# An antibody Fv against the molybdopterin synthase sulfur carrier subunit

A glutamate projects from a helix of the target, the molybdopterin synthase sulfur carrier subunit from the Bacteroidota/Chlorobiota group. The site around it takes in that helix, a neighbouring strand and the loop between them. All structures and outcomes here come from computation, not from experiment.

Target sequence: MKINIRYFGPAREAVGIEIEEMIVSTGISVAGLRELLLEQHPHFSTLAGASRFAVNMDYALDSDIIPEGAEVAVIPPVAGG

Starting Fv: VH: QVQLVQSGAEVKKPGSSVKVSCKASGGYDGVLTISWVRQAPGQGLEWMGWIIVYNGETNYAQKFQGRVIITADESSNTAYMELNSLKSEDTAVYYCAKNLNPRLIGGKLYPQGIFAIWGQGTMVTVSS VL: DIVLTQTPLSLPVSLGDQASISCRSSQSLLHSDGNNYLHWYLQKPGQSPKLLIYKASNRASGVPDRFSGSGSGTDFTLKISRVEAEDLGVYFCSQGLSSESATFGAGTKLELK

Co-folded model of the target and the binder:
Amino acid sequence: MKINIRYFGPAREAVGIEIEEMIVSTGISVAGLRELLLEQHPHFSTLAGASRFAVNMDYALDSDIIPEGAEVAVIPPVAGG
Amino acid sequence: QVQLVQSGAEVKKPGSSVKVSCKASGGYDGVLTISWVRQAPGQGLEWMGWIIVYNGETNYAQKFQGRVIITADESSNTAYMELNSLKSEDTAVYYCAKNLNPRLIGGKLYPQGIFAIWGQGTMVTVSS
Amino acid sequence: DIVLTQTPLSLPVSLGDQASISCRSSQSLLHSDGNNYLHWYLQKPGQSPKLLIYKASNRASGVPDRFSGSGSGTDFTLKISRVEAEDLGVYFCSQGLSSESATFGAGTKLELK
Repeated sequence: MKINIRYFGPAREAVGIEIEEMIVSTGISVAGLRELLLEQHPHFSTLAGASRFAVNMDYALDSDIIPEGAEVAVIPPVAGG
Repeated sequence: QVQLVQSGAEVKKPGSSVKVSCKASGGYDGVLTISWVRQAPGQGLEWMGWIIVYNGETNYAQKFQGRVIITADESSNTAYMELNSLKSEDTAVYYCAKNLNPRLIGGKLYPQGIFAIWGQGTMVTVSS
Repeated sequence: DIVLTQTPLSLPVSLGDQASISCRSSQSLLHSDGNNYLHWYLQKPGQSPKLLIYKASNRASGVPDRFSGSGSGTDFTLKISRVEAEDLGVYFCSQGLSSESATFGAGTKLELK
């Protein structure tokens, strides 16, 4: 299935793009997507565990399933630490 | 975690063909892409090509173009590598390996040449 | 084709030593995405290769932090801070800059003195 991913703030800077399309397995969880994004974008690794994911504008848990055609937002922590 | 299990060792005569299987298990959240890599005894590693399992798209290393055929069965998550017109220099261990998730650019998938998980290898011996 | 040249081809060590292996590429491996597509594998005797480092400096899952990768463009290094018995084997660098080819270095054998 196809999904769209939007990167915000430091995550956008680490990945180098604002919007990405990706083909993933139907039934993928937020946790599964986090792992694929780490694989795809290793510069994201310092932010990955601390970043929150929103699925179609709602914050999601790692166990939540991502529906087909979803827009997923990757939202890094607010404090640059 | 994905695991790759290959078919057993084979002994072949020159001029024949061999077909090695590679079954993926354990589930994968990305697009499953399988590469084939061989290693002649005491030698280095040589990439042969890849297949995207769900759609059957392939790419072959130039050296093997015309002699190698890579196929897949999506329903069983199994990839196959067939090497034709075997010669003694084709004696090697043949590995399958899972590529990292391909990039999607302009609606087209581009596999990454990074081999995260490897099968156990299949020894193919070509002798008279 | 992109040629990878590894040095040394053989690296005798004692357990606990630091080890350093070089890989030089005939062309830059820096992709437009900002990553260097140079990877490191370990093949232990009688085993399949195992991914250690990908995209120059990222450790694969389960790889101990005594392994580190560095470099950019054409010059890359794998370092092992304290060699253990399980680290012995042949180390290969590999490139996968385009989806149409992948190449490997000739290998560096890490072995006991």

The prefixes H: and L: mark the binder's heavy and light chains, and unprefixed residue numbers belong to the target. Numbering is sequential along each chain and follows no antibody scheme. Each variant is built on, and compared with, the best design so far, called the incumbent.

## CDR-H1 and the Ser25 loop

The first variant combines H:Gly30 to Ile with H:Leu100 to Tyr, and it greatly reduces predicted binding. In the starting design, H:Gly30 of CDR-H1 grazes Ser25 and Leu36, while H:Leu100 of CDR-H3 rests against Glu39. The variant cannot be placed reliably on the target. Added bulk may be responsible, but neither swap is isolated.

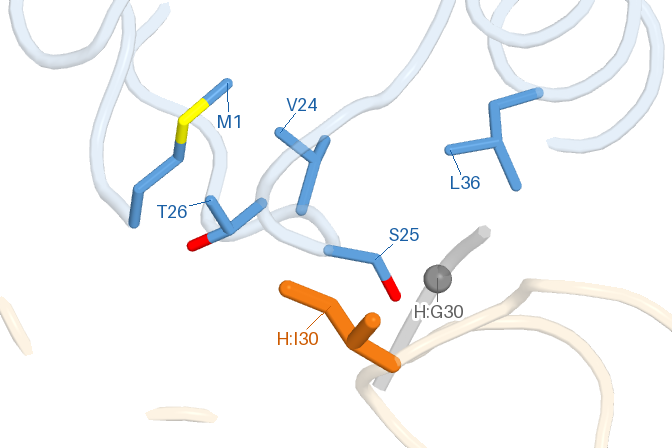
H:Gly30 to Ile is overlaid on the incumbent's pose near Val24, Ser25 and Leu36, with the old side chain gray, the new one orange and target residues blue. Each close-up shows one of several predicted models, with close polar atoms joined by dashes; the text counts only contacts that most of the models share.

For H:Gly30 to Trp with H:Val31 to Arg, predicted affinity declines steeply. H:Val31 normally makes a hydrophobic contact with Ile23. No dependable pose emerges, so crowding by the indole and a charge beside Ile23 are only plausible explanations.

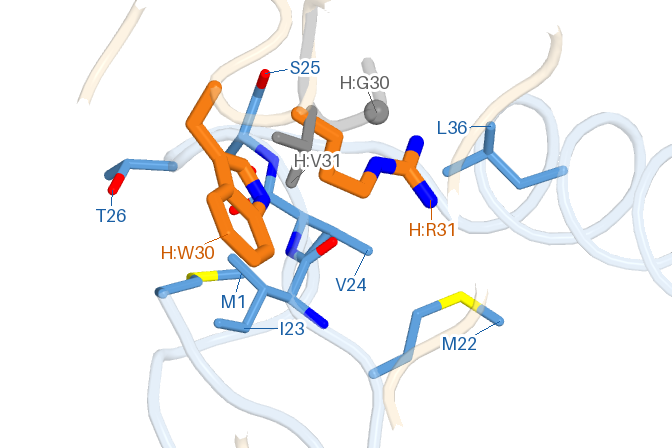
H:Gly30 to Trp and H:Val31 to Arg are overlaid on the incumbent's pose near Ile23, Ser25 and Leu36.

With H:Tyr28 to Lys, H:Asn101 to Arg and L:Lys55 to Leu, the predicted advantage goes to the incumbent by a wide margin. H:Tyr28 and H:Asn101 both lie against Leu36 and hydrogen-bond to Glu39, the latter through its backbone. L:Lys55 in CDR-L2 meets Pro42 and bonds to the Gln40 backbone. The variant has no trustworthy pose, perhaps because so much of the surface facing the helix changes at once.

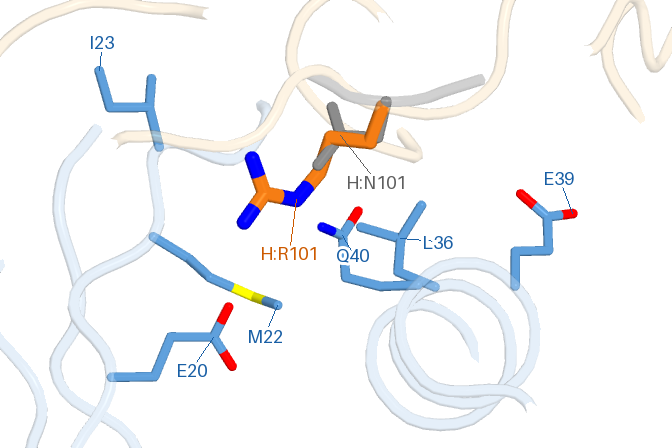
H:Asn101 to Arg is shown with Met22, Ile23, Leu36, Glu39 and Gln40.

## The rim at Gln40 and His43

H:Gln112 to Leu, in CDR-H3, is predicted to perform on par with the incumbent and is not kept. A hydrogen bond to Gln40 gives way to a glancing contact, and the H:Asn101 backbone switches its bond from Glu39 to Gln40. The glutamine's bond appears dispensable or compensated.

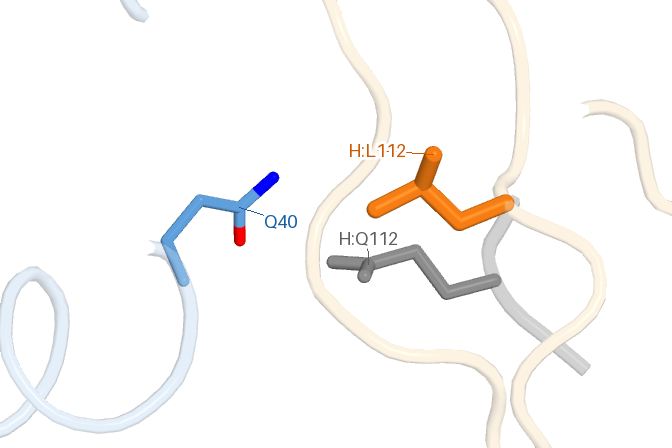
H:Gln112 to Leu is shown beside Gln40.

L:Asn35 to His, in CDR-L1, does essentially nothing to predicted binding. Asparagine hydrogen-bonds to His43, whereas histidine finds no lasting partner, which suggests that this peripheral bond contributes little.

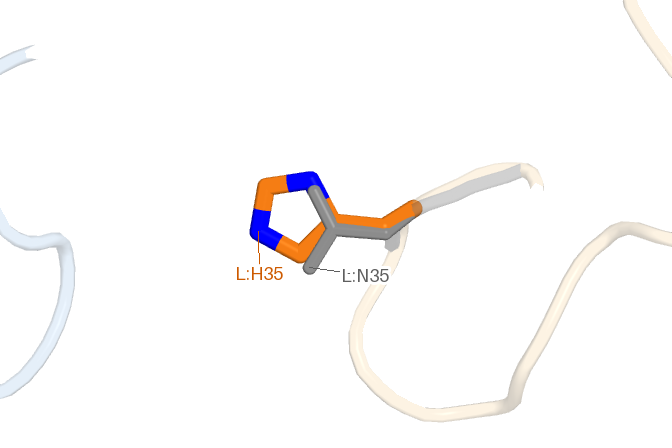
L:Asn35 to His is shown with the old binder overlaid on the new pose and no target residue in range.

## The Ile23 strand and adjoining loop

Combining H:Val31 to Ile, H:Leu104 to Phe and L:Tyr54 to Asn brings a sharp decline in predicted affinity. In the incumbent, H:Val31 meets Ile23, H:Leu104 of CDR-H3 covers Glu21, Met22 and Ile23, and the framework residue L:Tyr54 brushes Leu38 and Glu39. Larger side chains may fit the strand poorly, but without a reliable pose the cause stays open.

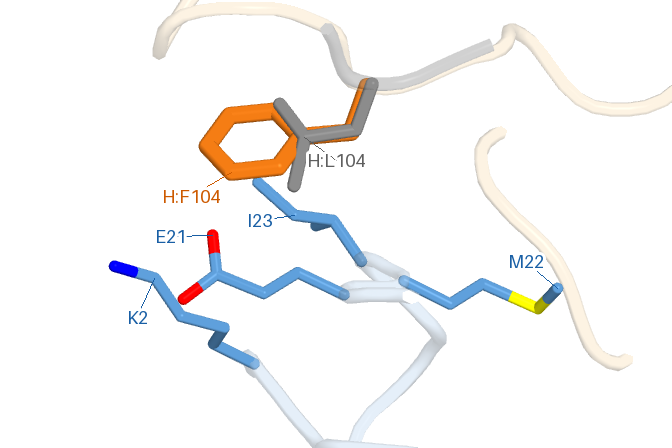
H:Leu104 to Phe is shown with Lys2, Glu21, Met22 and Ile23.

H:Gly30 to Asp, made alone, leaves the incumbent far ahead in predicted binding. Again the model finds no convincing placement. Branched, aromatic and acidic replacements have now all accompanied large losses, suggesting that the space beside Ser25 and Leu36, or the loop's backbone shape, calls for glycine.

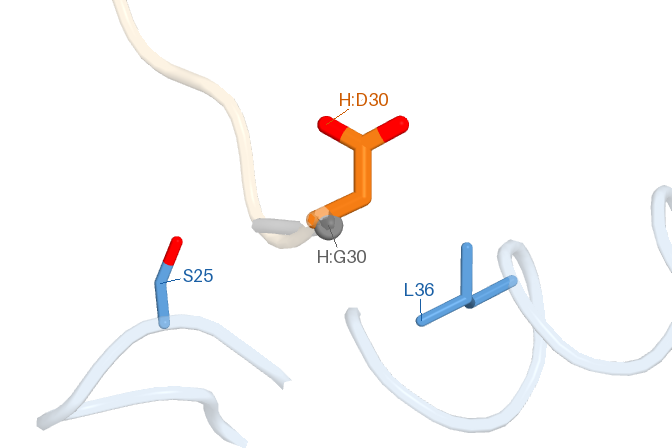
H:Gly30 to Asp is shown near Ser25 and Leu36.

## The helix face at Leu36 and Glu39

H:Lys98 to Arg, at the base of CDR-H3, is predicted to bind better and becomes the incumbent. Lysine scarcely reaches Glu39, whereas arginine forms a salt bridge with it, probably helped by its longer reach and broad guanidinium group. The surroundings rearrange too: H:Tyr28 and H:Asn101 lose their hydrogen bonds to Glu39, and L:Tyr54 gains one to its backbone.

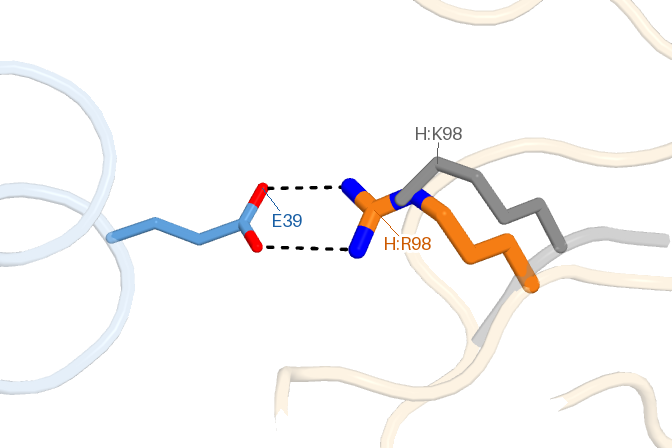
H:Lys98 to Arg is shown beside Glu39.

H:Tyr28 to Val greatly reduces predicted binding. The backbone hydrogen bond to Ser25 survives, but packing against Leu36 disappears, as do the H:Arg98 salt bridge and the L:Tyr54 bond. The aromatic ring seems both to cover Leu36 and to hold the binder in position around Glu39, which a short valine cannot do.

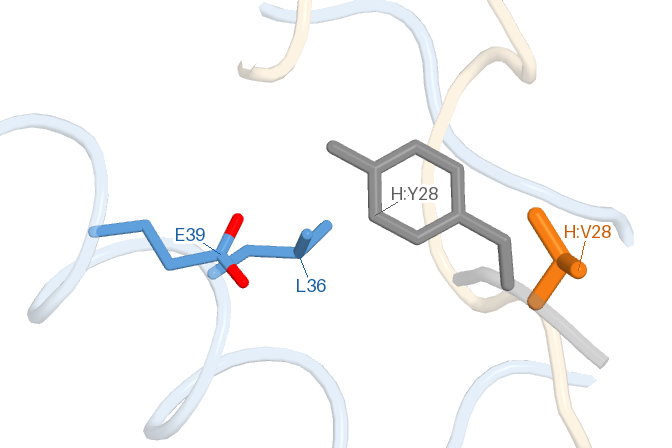
H:Tyr28 to Val is shown with Leu36 and Glu39.

## CDR-H3 and CDR-H2

For H:Leu104 to Glu, predicted affinity falls far below the incumbent's. Leucine at this stage lies across Lys2, Glu21, Met22 and Ile23. Glutamate keeps the Ile23 contact and forms a salt bridge with Lys2, but it also puts a negative charge near Glu21. Repulsion and lost packing likely outweigh the new ion pair.

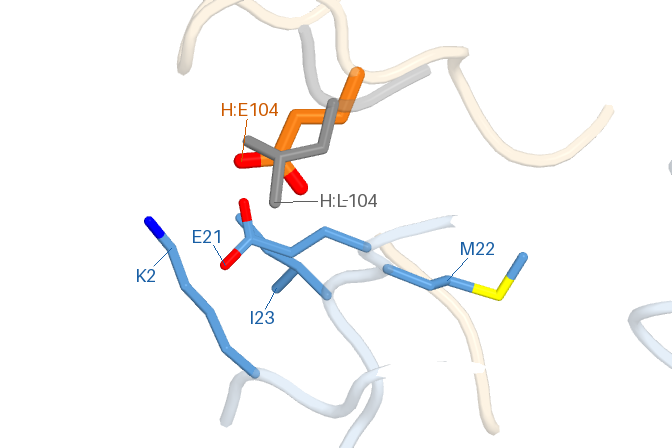
H:Leu104 to Glu is shown with Lys2, Glu21, Met22 and Ile23.

H:Lys108 to Arg ties with the incumbent in predicted binding. Neither side chain at this CDR-H3 position engages the target steadily, so arginine apparently has no partner to exploit.

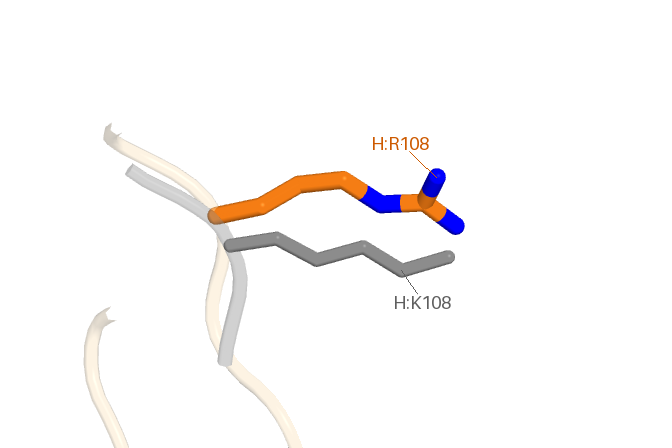
H:Lys108 to Arg is shown with no target residue close enough to draw.

The variant with H:Asn55 to Asp and H:Ala116 to Leu is predicted to outperform the incumbent, and both swaps carry forward. Position H:55 in CDR-H2 has no stable target contact before or after. In CDR-H3, leucine packs against Glu39, which alanine only skims. Better coverage of the glutamate's aliphatic stem is a reasonable explanation, although neither swap is tested alone.

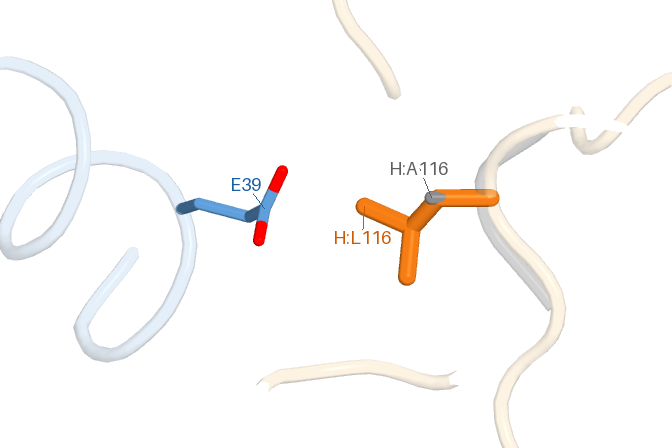
H:Ala116 to Leu is shown beside Glu39.

H:Tyr54 to Leu with H:Lys108 to Arg leaves predicted binding essentially unchanged. Tyrosine and leucine at this CDR-H2 position both just graze Ile23, and H:108 again lacks a steady contact, so the interface changes little.

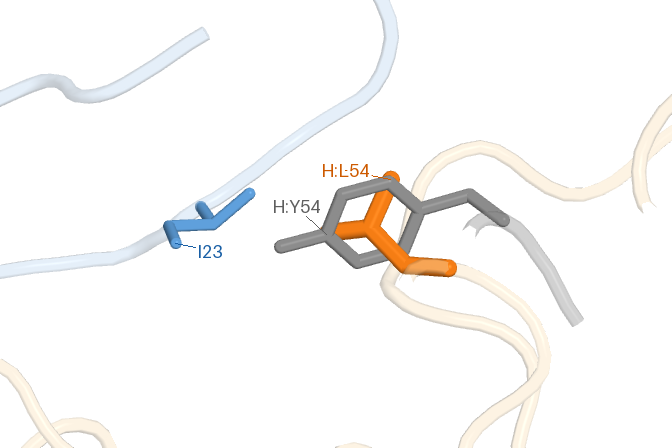
H:Tyr54 to Leu is shown near Ile23.

## The CDR loops around the site

For H:Asp29 to Asn, in CDR-H1, predicted affinity stays level with the incumbent's. Both residues hydrogen-bond to Ser25 through their backbone and rest on Ile28, and asparagine also reaches Gly32. The charge seems unimportant, as expected where the main chain does the bonding.

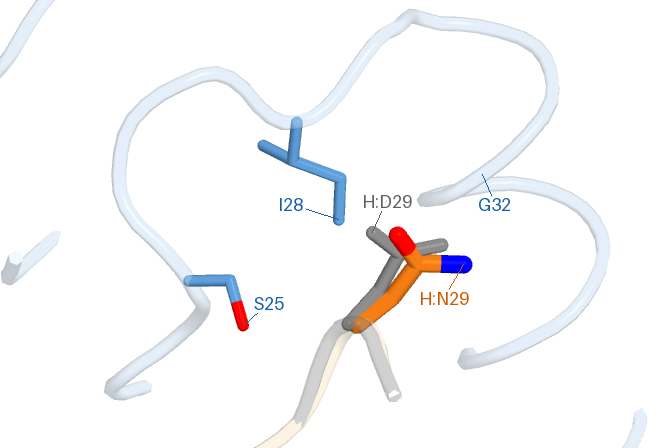
H:Asp29 to Asn is shown with Ser25, Ile28 and Gly32.

With H:Asn99 to Gly, H:Gly113 to Ile and L:Asn35 to Gly, the predicted advantage goes to the variant, which becomes the incumbent. None of these positions holds a steady target contact before or after, L:Asn35 having already lost its bond to His43. Elsewhere, H:Asn101 gains a hydrogen bond to the Ile23 backbone and another from its own backbone to Gln40. The swaps may reshape CDR-H3 and act indirectly, but none can be credited individually.

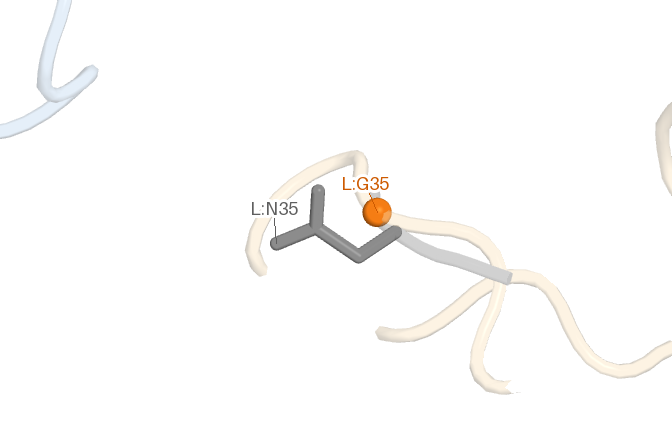
L:Asn35 to Gly is shown with no target residue within drawing distance.

H:Leu104 to Pro is predicted to perform worse than the incumbent. Proline retains Glu21 and Ile23 but gives up Lys2 and Met22. Its compact ring covers less of the strand surface and may also constrain the loop.

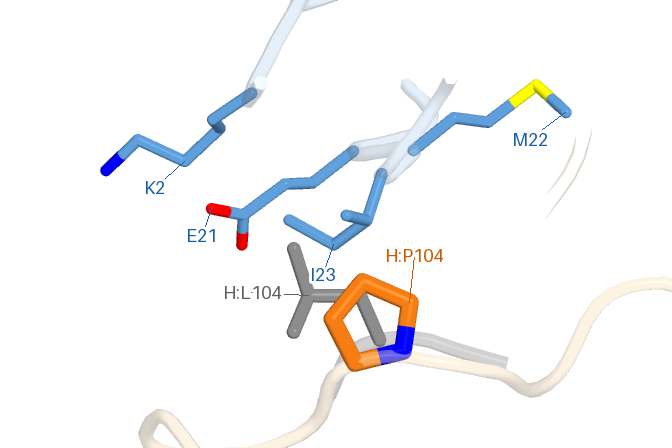
H:Leu104 to Pro is shown with Lys2, Glu21, Met22 and Ile23.

H:Asp29 to Tyr with H:Leu100 to Met reduces predicted binding. Tyrosine preserves the Ser25 bonds and Ile28 contact and adds Gly32, much as asparagine does. Methionine only brushes Glu39 and Gln40, where leucine now packs against both. That loosening could explain the decline, though a cost from tyrosine cannot be excluded.

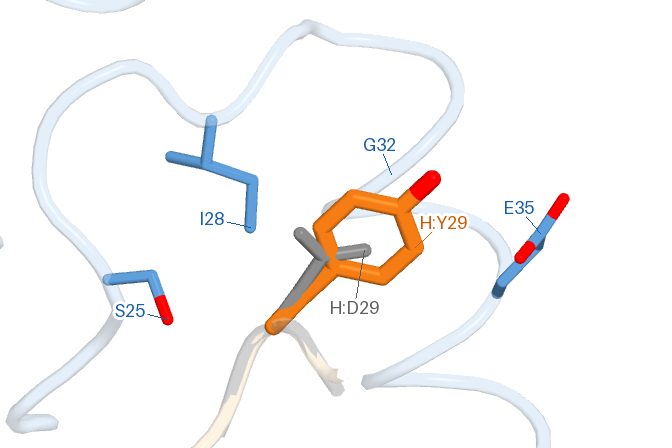
H:Asp29 to Tyr is shown with Ser25, Ile28, Gly32 and Glu35.

For H:Tyr54 to Lys, predicted affinity shows no real departure from the incumbent's, and tyrosine stays. The ring by now sits against Ile23, which lysine hardly reaches. The loss may matter little because H:Val31, H:Leu104 and H:Leu109 also cover Ile23.

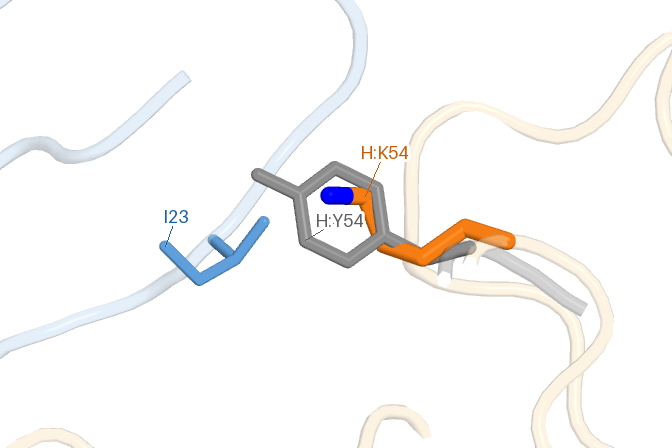
H:Tyr54 to Lys is shown near Ile23.

## The whole interface

The best design carries H:Asn55 to Asp, H:Lys98 to Arg, H:Asn99 to Gly, H:Gly113 to Ile, H:Ala116 to Leu and L:Asn35 to Gly. It is predicted to bind far better than the start, with moderate confidence in the modelled interface.

Final Fv: VH: QVQLVQSGAEVKKPGSSVKVSCKASGGYDGVLTISWVRQAPGQGLEWMGWIIVYDGETNYAQKFQGRVIITADESSNTAYMELNSLKSEDTAVYYCARGLNPRLIGGKLYPQIIFLIWGQGTMVTVSS VL: DIVLTQTPLSLPVSLGDQASISCRSSQSLLHSDGGNYLHWYLQKPGQSPKLLIYKASNRASGVPDRFSGSGSGTDFTLKISRVEAEDLGVYFCSQGLSSESATFGAGTKLELK

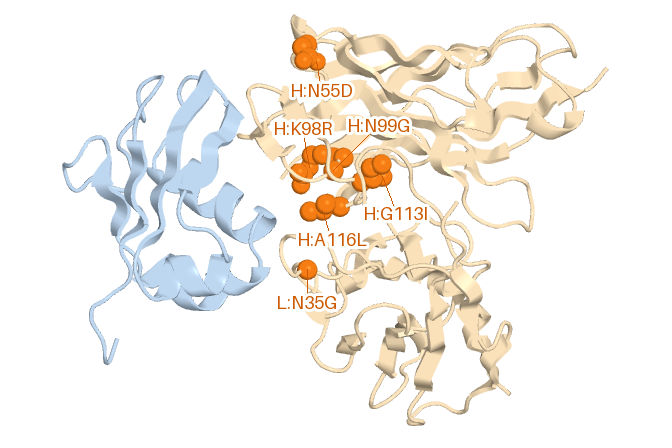
The final complex is shown with the target pale blue, the binder pale orange and side chains that differ from the start as orange spheres.

On the helix, the predictions favor surrounding Glu39: arginine at H:98 for the salt bridge, and L:Tyr54 for a bond to its backbone. Leucines at H:100 and H:116 supply packing, although their support comes from combined swaps. H:Tyr28 should keep its ring against Leu36, and H:Asn101 links helix and strand through hydrogen bonds.

On the strand, the predictions favor aliphatic coverage of Ile23 and its neighbours, most clearly by leucine at H:104, alongside H:Val31 and H:Leu109. At Ser25 they favor backbone hydrogen bonds from CDR-H1, with glycine retained at H:30.

The changes to avoid are a side chain at H:30, a small residue at H:28, and an acid or proline at H:104. Positions H:54, H:108, H:112 and L:35 tolerate the swaps tried, and H:29 accepts asparagine.